User: An exposed phenylalanine sits amid the helices of this site on a Panacea domain-containing protein from Collinsella. What does a 78-residue minibinder need in order to fit there?

Target: MVKSFDVAYAFIICHGDLALTNLKLNKLVYFAQVESLRQRGVELFDDTVEAWEYGPVEPAVYHEFKRFGKSVIRDCGRGAQLTDEEMQVVDYVARSYGTMTAFDLVSLSHRDGGAWSRVFDPHADRIISSKDIIDSVDFKGIGGVSGTFEAGMRGVMRAIPNALKMLENS

Starting binder: MTEEDFKIIYNIYKKVYKKQKKELLDMKAKGEEVTIHEFAYVHDELFQEEIFKVKLPFKYASMVSKLIVEKVKKEVLG

Here is the predicted structure of the unmutated complex.
């Protein structure tokens, strides 16, 4: 079992083609924990994940890389030593989740029945435990249908009848 | 959704869509491949530049991001 930092650095060093920002990196670190639990039955890292407004966050990873602001994290002076089995989880997440935009990953983490959705409190930084993940639809893998762009657009169209047409014609 | 939220959404949509489309088309004109990773990176950089300057409920931020991505993907990637 490694630290969340080691997982974050493994993404940066081994998957630099993903052009990782702090927001995207934090979501991938969360989904690496999810996939370790799903695929291996054990946690990838022992650090605590919290439910923040923009999805699950490991706070140490967030604070480590906030110095890059919204820019791509390209230079880190730290290597990471993961076992082959741990690295296989990182590689799977990079291939499966890494093609999504940062906001697509946030939306995925916000899905109904997901661990974040079950725990989130706008007034507190609640912990997302491994049990919360296991009991959630996140534990079923990436393939769930989120509730979704279509539902959001229906709300907008009811509130501002011409909104979709205006956005589409821009 | 409030009218203020819609004005914010509209401004972000126009600005990011135009910049993202231009940047990706410029890459293609130079003969560069626009991979799904480059597409996602260009979107994330431009969208984050704008979205964190405003106060917008996440559901609307997520919605406008997806609208931009769908439109640019159709127009640039086919």
């Amino acid at each position: 079992m490694v630290k969340s930092f080691d997982v974050a650095y493994a993404f940066i060093i081994c998957h630099g083609d993903l052009a990782l920002t702090n927001l995207k990196l934090n979501k991938l670190v969360y989904f690496a924990q999810v996939e370790s639990l799903r695929q291996r039955g054990v946690e990838l890292f022992d650090d605590t994940v919290e439910a923040w407004e923009y999805g699950p966050v490991e706070p140490a990873v967030y604070h480590e890389f906030k110095r890059f602001g919204k820019s791509v994290i390209r230079d880190c002076g730290r290597g990471a030593q993961l076992t082959d089995e741990e690295m296989q989880v990182v590689d799977y997440v990079a291939r499966s989740y890494g093609t999504m935009t940062a906001f697509d990953l946030v939306s995925l983490s916000h899905r109904d029945g997901g661990a974040w959705s079950r725990v989130f409190d706008p007034h507190a930084d609640r912990i997302i435990s491994s049990k919360d993940i296991i009991d959630s639809v996140d534990f079923k893998g990436i393939g769930g249908v989120s509730g979704t762009f279509e539902a959001g657009m229906r709300g907008v169209m009811r509130a501002i009848p011409n909104a979709l047409k205006m956005l589409e014609n821009s | 959704m409030t009218e203020e939220d819609f004005k914010i959404i509209y401004n972000i949509y126009k600005k990011v869509y135009k910049k993202q489309k231009k940047e990706l088309l410029d890459m293609k004109a130079k003969g560069e491949e626009v991979t799904i990773h480059e597409f996602a990176y260009v979107h994330d950089e431009l969208f984050q530049e704008e979205i964190f300057k405003v106060k917008l409920p996440f559901k609307y931020a997520s919605m406008v991001s997806k609208l931009i991505v769908e439109k640019v993907k159709k127009e640039v990637l086919g």

Reply: That is target F103, met by the binder's second and third helices. All structures and binding effects here are computed, not measured, and may be mistaken. Each trial makes a swap in the best binder so far, the template.

User: Binder L56, in a loop, has no lasting contact with the target. Could L56W weaken the predicted interaction?

Reply: Yes, it is predicted to weaken it, so L56 stays. The variant cannot be placed reliably on the target, which leaves the cause open. The bulky tryptophan may disturb the loop.

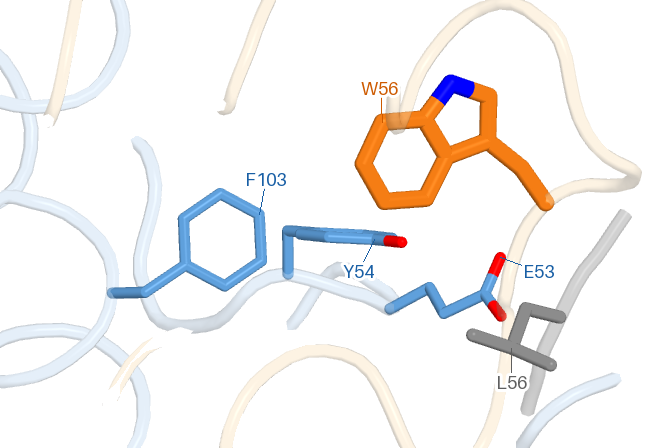
L56W, overlaid on the template's pose near target E53, Y54 and F103, with the old side chain gray, the new one orange and target residues blue. Only one of the repeated predictions is pictured each time, with dashes for its possible hydrogen bonds; a bond that most other predictions lack is treated as absent in the text.

User: Y10, in the binder's first helix, rests on target L167. After Y10R, does predicted binding go down?

Reply: No, predicted binding goes up, and Y10R enters the template. Arginine keeps the L167 contact and reaches target S170, while target E168 gains a hydrogen bond from binder Y13 and a salt bridge with binder K71. The long, flexible side chain may help this end of the target settle against the binder.

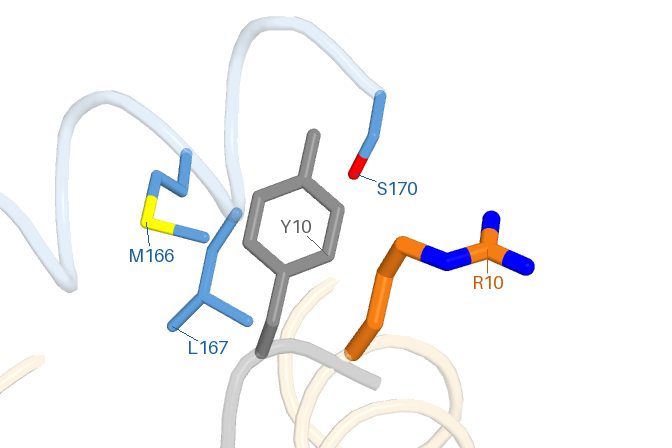
Y10R beside target M166, L167 and S170.

User: Y41, in the binder's second helix, lies against target A19. True or false: Y41H would outperform the template.

Reply: False, the two are predicted to tie, so Y41 remains. Histidine touches target A19 and V72, while some packing on target F103 and E168 is lost elsewhere. Either ring seems adequate here.

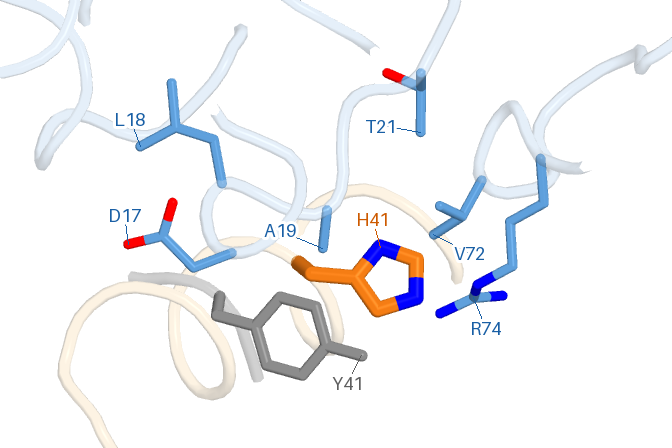
Y41H near target A19, T21 and V72.

User: Nearby, binder D44 touches target T101 and A102 and hydrogen-bonds to the A102 backbone. Is modelled binding lower or higher after D44Y?

Reply: Much lower in the model, so D44 is kept. No dependable bound arrangement emerges. A small carboxylate suits a backbone NH group, and tyrosine probably both forfeits that bond and crowds the spot.

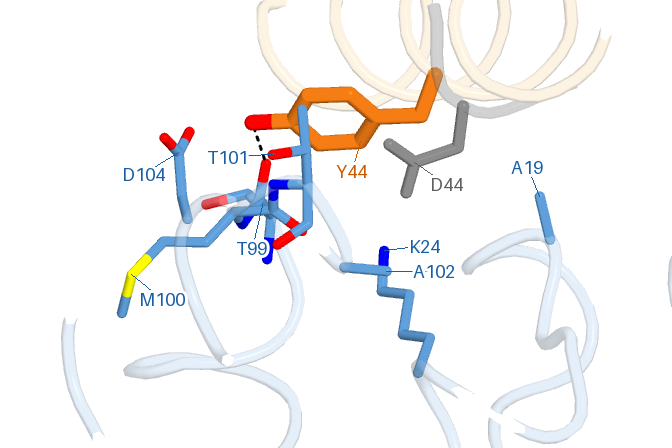
D44Y with target K24, T101, A102 and D104.

User: A61, in the binder's third helix, only grazes target F103. Compared with the template, does A61I improve predicted binding?

Reply: Yes, predicted binding improves, and the swap carries forward. Isoleucine reaches target Y54. Elsewhere, binder E45 meets target K70 and binder F52 leaves target F103. The larger hydrophobic side chain plausibly fills space that alanine leaves beside the aromatic rings.

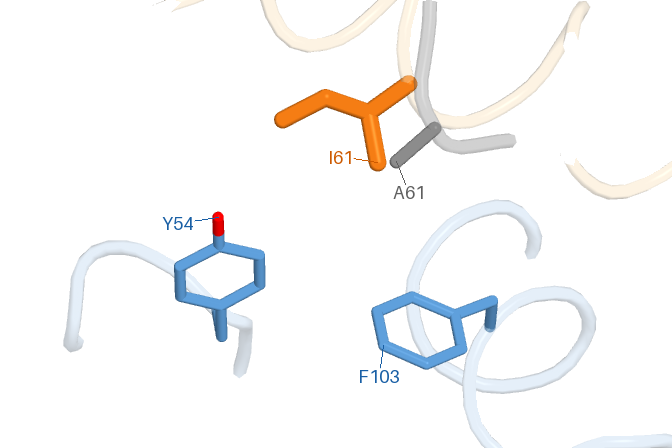
A61I next to target Y54 and F103.

User: Binder F6, in the first helix, leans on target M166 and L167. Would F6M weaken or strengthen the modelled grip?

Reply: Neither, the modelled grip is essentially unchanged, and F6 stays. Methionine holds only L167. Other contacts shift both ways: binder R10 bonds to the backbone of target M166, for example, while binder I61 loses target Y54. The gains and losses may cancel.

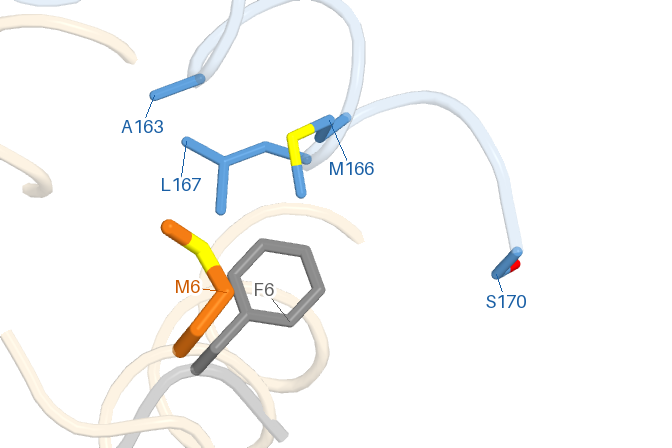
F6M alongside target A163, M166 and L167.

User: Binder V69, in the third helix, just brushes target T101. Could V69I weaken the predicted interaction?

Reply: Yes, a weaker interaction is expected, so valine is retained. Isoleucine merely skims target T101 and D104, and binder Y13 picks up target L164. These contacts do not explain the decline.

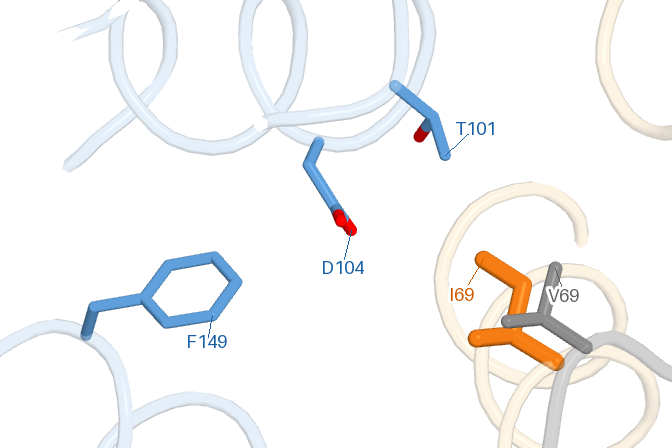
V69I near target T101, D104 and F149.

User: Binder A40, in the second helix, sits against target T101. Does predicted binding drop after A40N?

Reply: No, it is predicted to rise, and N40 joins the template. Asparagine stays against T101 and adds a hydrogen bond to the backbone of target T99. That bond likely outweighs the packing lost elsewhere on target L23 and V156.

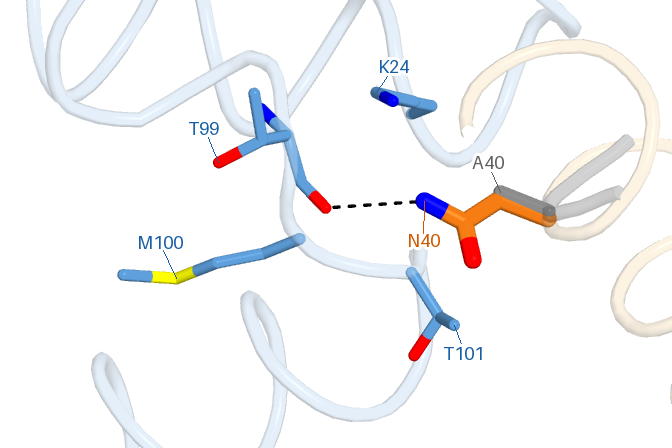
A40N beside target T99, M100 and T101.

User: A turn away, binder H37 nestles against target D17, L18 and T99. True or false: H37L would outperform the template.

Reply: False, it is predicted to fall far short, so H37 stays. Leucine touches the same residues, but amid other shifts, the hydrogen bonds from binder Y13 to target E168 and binder S62 to target S107 disappear. A purely hydrophobic side chain may be a poor match for the polar groups around target D17 and T99.

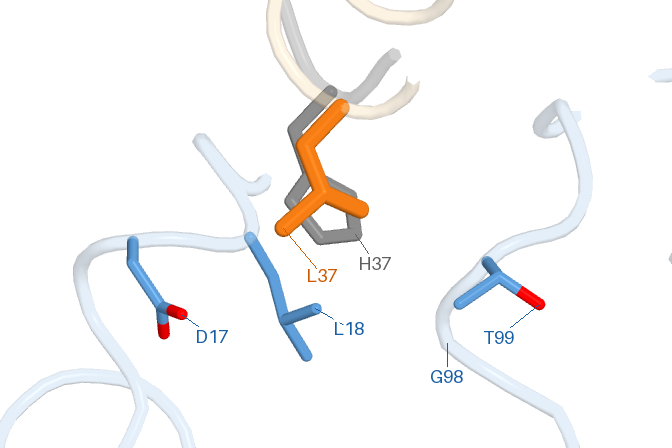
H37L among target D17, L18, G98 and T99.

User: Binder F47, also in the second helix, presses on target F103. Is computed binding lower or higher after F47Q?

Reply: Computed binding is far lower, and the template keeps F47. Glutamine still meets F103, and new contacts elsewhere with target L23 and Y54 do not compensate. A polar amide presumably covers that hydrophobic ring much less well than another ring does.

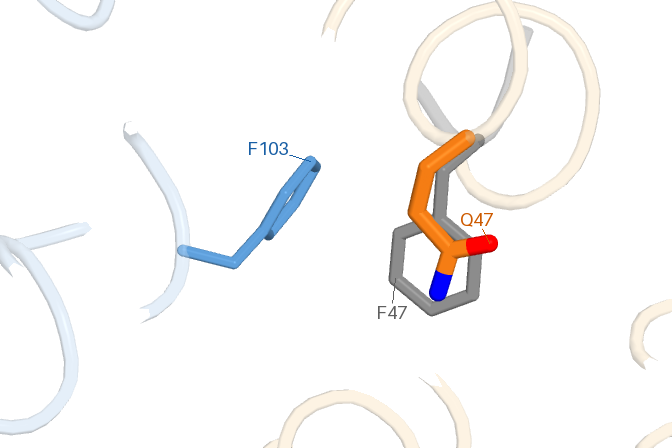
F47Q facing target F103.

User: Back to binder H37, against target D17, L18 and T99. Compared with the template, does H37S improve predicted binding?

Reply: No, predicted binding declines, though less steeply than with leucine, and histidine remains. Serine hydrogen-bonds to the backbone of target D17 and touches L18, but loses T99. Together, the two swaps suggest that this position needs both polarity and bulk, which histidine combines.

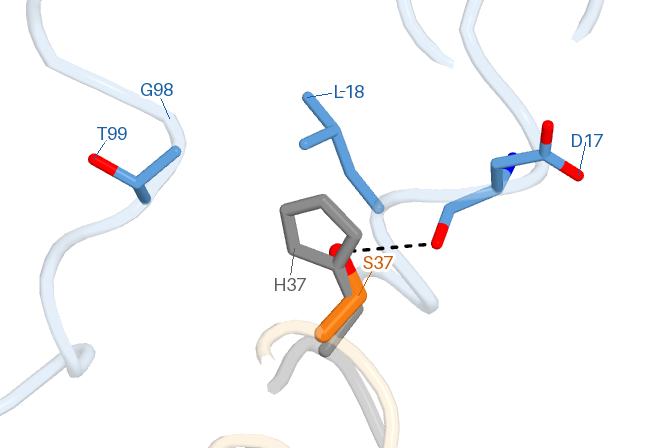
H37S among target D17, L18, G98 and T99.

User: Binder F6 still lies on target M166 and L167. Would F6L loosen or tighten the modelled grip?

Reply: Neither, the modelled grip is about the same, so the template stands. Leucine keeps only M166. The binder gains contact with target V156 and I160, while its I61 slips off target Y54. Since methionine also ties, this position appears to accept various sizeable hydrophobic side chains.

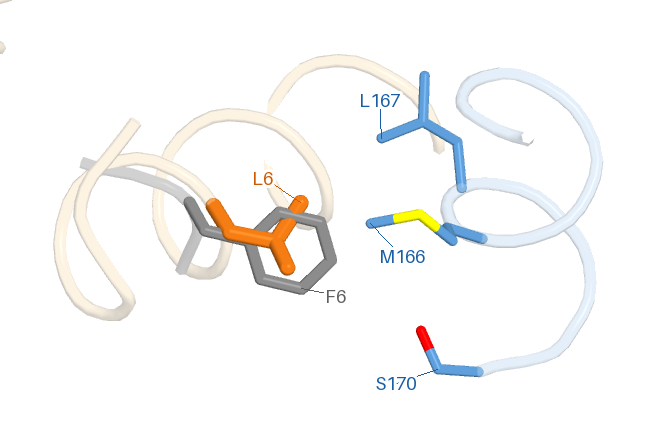
F6L alongside target M166, L167 and S170.

User: Binder S62, in the third helix, hydrogen-bonds to target S107. Could S62D weaken the predicted interaction?

Reply: Unlikely; it is predicted to strengthen it, and D62 goes into the template. Aspartate keeps the bond to S107 but lies close to target D104, whose like charge would normally repel it. A charged acceptor may make a better hydrogen bond, though the contacts alone do not account for the gain.

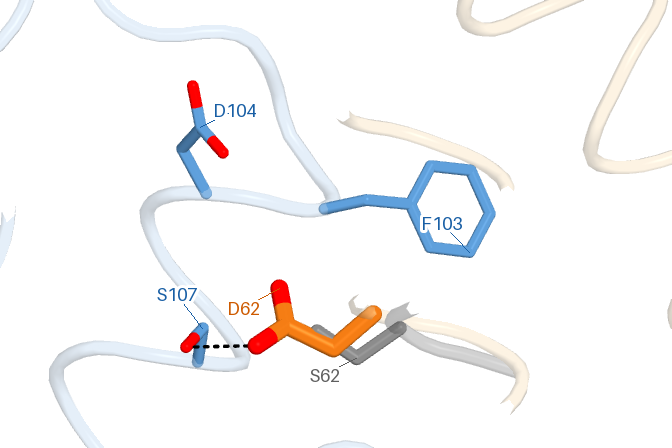
S62D near target F103, D104 and S107.

User: In the same helix, binder F58 spans target Y54, V106, S107 and H110. After F58L, does predicted binding go down?

Reply: Yes, predicted binding goes down, so F58 is kept. Leucine reaches only H110, and binder I61 loses touch with target F103. The broad ring is probably needed to cover this patch.

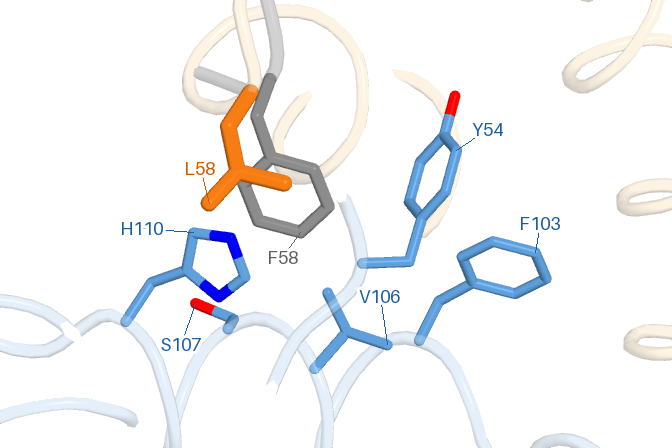
F58L with target Y54, F103, V106, S107 and H110.

User: Binder I9, in the first helix, makes no consistent target contact in this template. True or false: I9A would outperform it.

Reply: False, a tie is expected, and I9 stays. Alanine makes only glancing contact with target L167. With so little interface at stake, trimming the side chain seems to cost little.

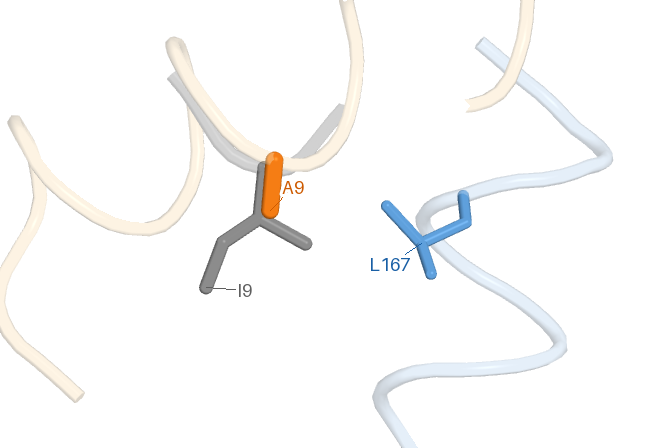
I9A near target L167.

User: Binder E45, in the second helix, lies against target K70. Is predicted binding lower or higher after E45R?

Reply: Predicted binding is higher, and E45R is carried forward. Arginine also lies along K70, although both are positive. Binder Y41 gains a hydrogen bond to the backbone of target V72, and binder Q48 regains target L23. Charge alone would suggest the opposite outcome, so the benefit may come from how the neighbouring side chains settle.

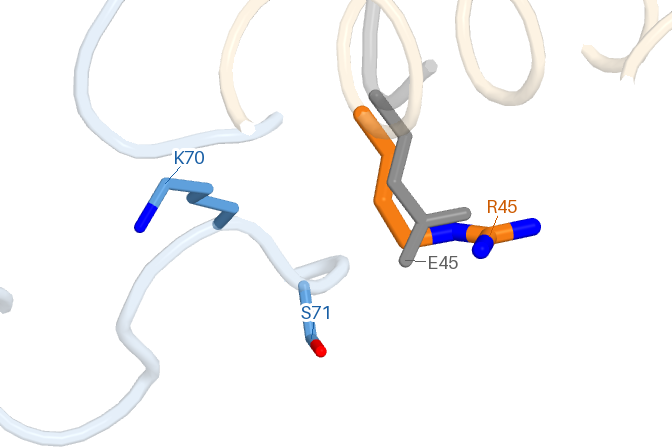
E45R beside target K70 and S71.

User: Which design comes out best overall?

Reply: The one carrying Y10R, A40N, E45R, A61I and S62D. It is predicted to bind far better than the start, and its interface is modelled with confidence.

Final binder: MTEEDFKIIRNIYKKVYKKQKKELLDMKAKGEEVTIHEFNYVHDRLFQEEIFKVKLPFKYIDMVSKLIVEKVKKEVLG

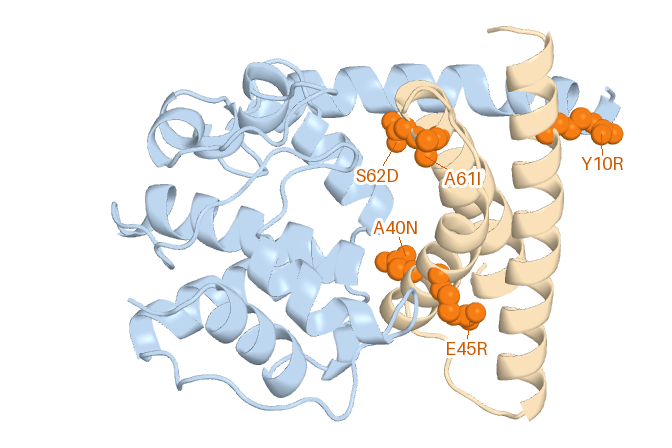
The whole final complex, with the target pale blue, the binder pale orange and side chains that differ from the start as orange spheres.

User: So what does this target want from a binder?

Reply: The predictions favor hydrophobic cover for target F103 and Y54, with aromatic rings at binder 47 and 58 and isoleucine over alanine at 61. Beside that patch, they favor polar side chains: binder D44 and N40 bonding to the target backbone at A102 and T99, and binder H37 against target D17, L18 and T99.

They also prefer aspartate at binder 62, facing target S107, and arginine at binder 10 and 45, by target L167 and K70. A nearby like charge is therefore not enough reason to reject a swap. Binder positions 6, 9 and 41 tolerate the replacements tried.

The predictions argue against removing the rings at binder 37, 47 or 58, and against extra bulk in the form of tyrosine at 44, tryptophan at 56 or isoleucine at 69. The largest predicted losses come from H37L, D44Y and F47Q, each of which changes the chemical character of an existing contact.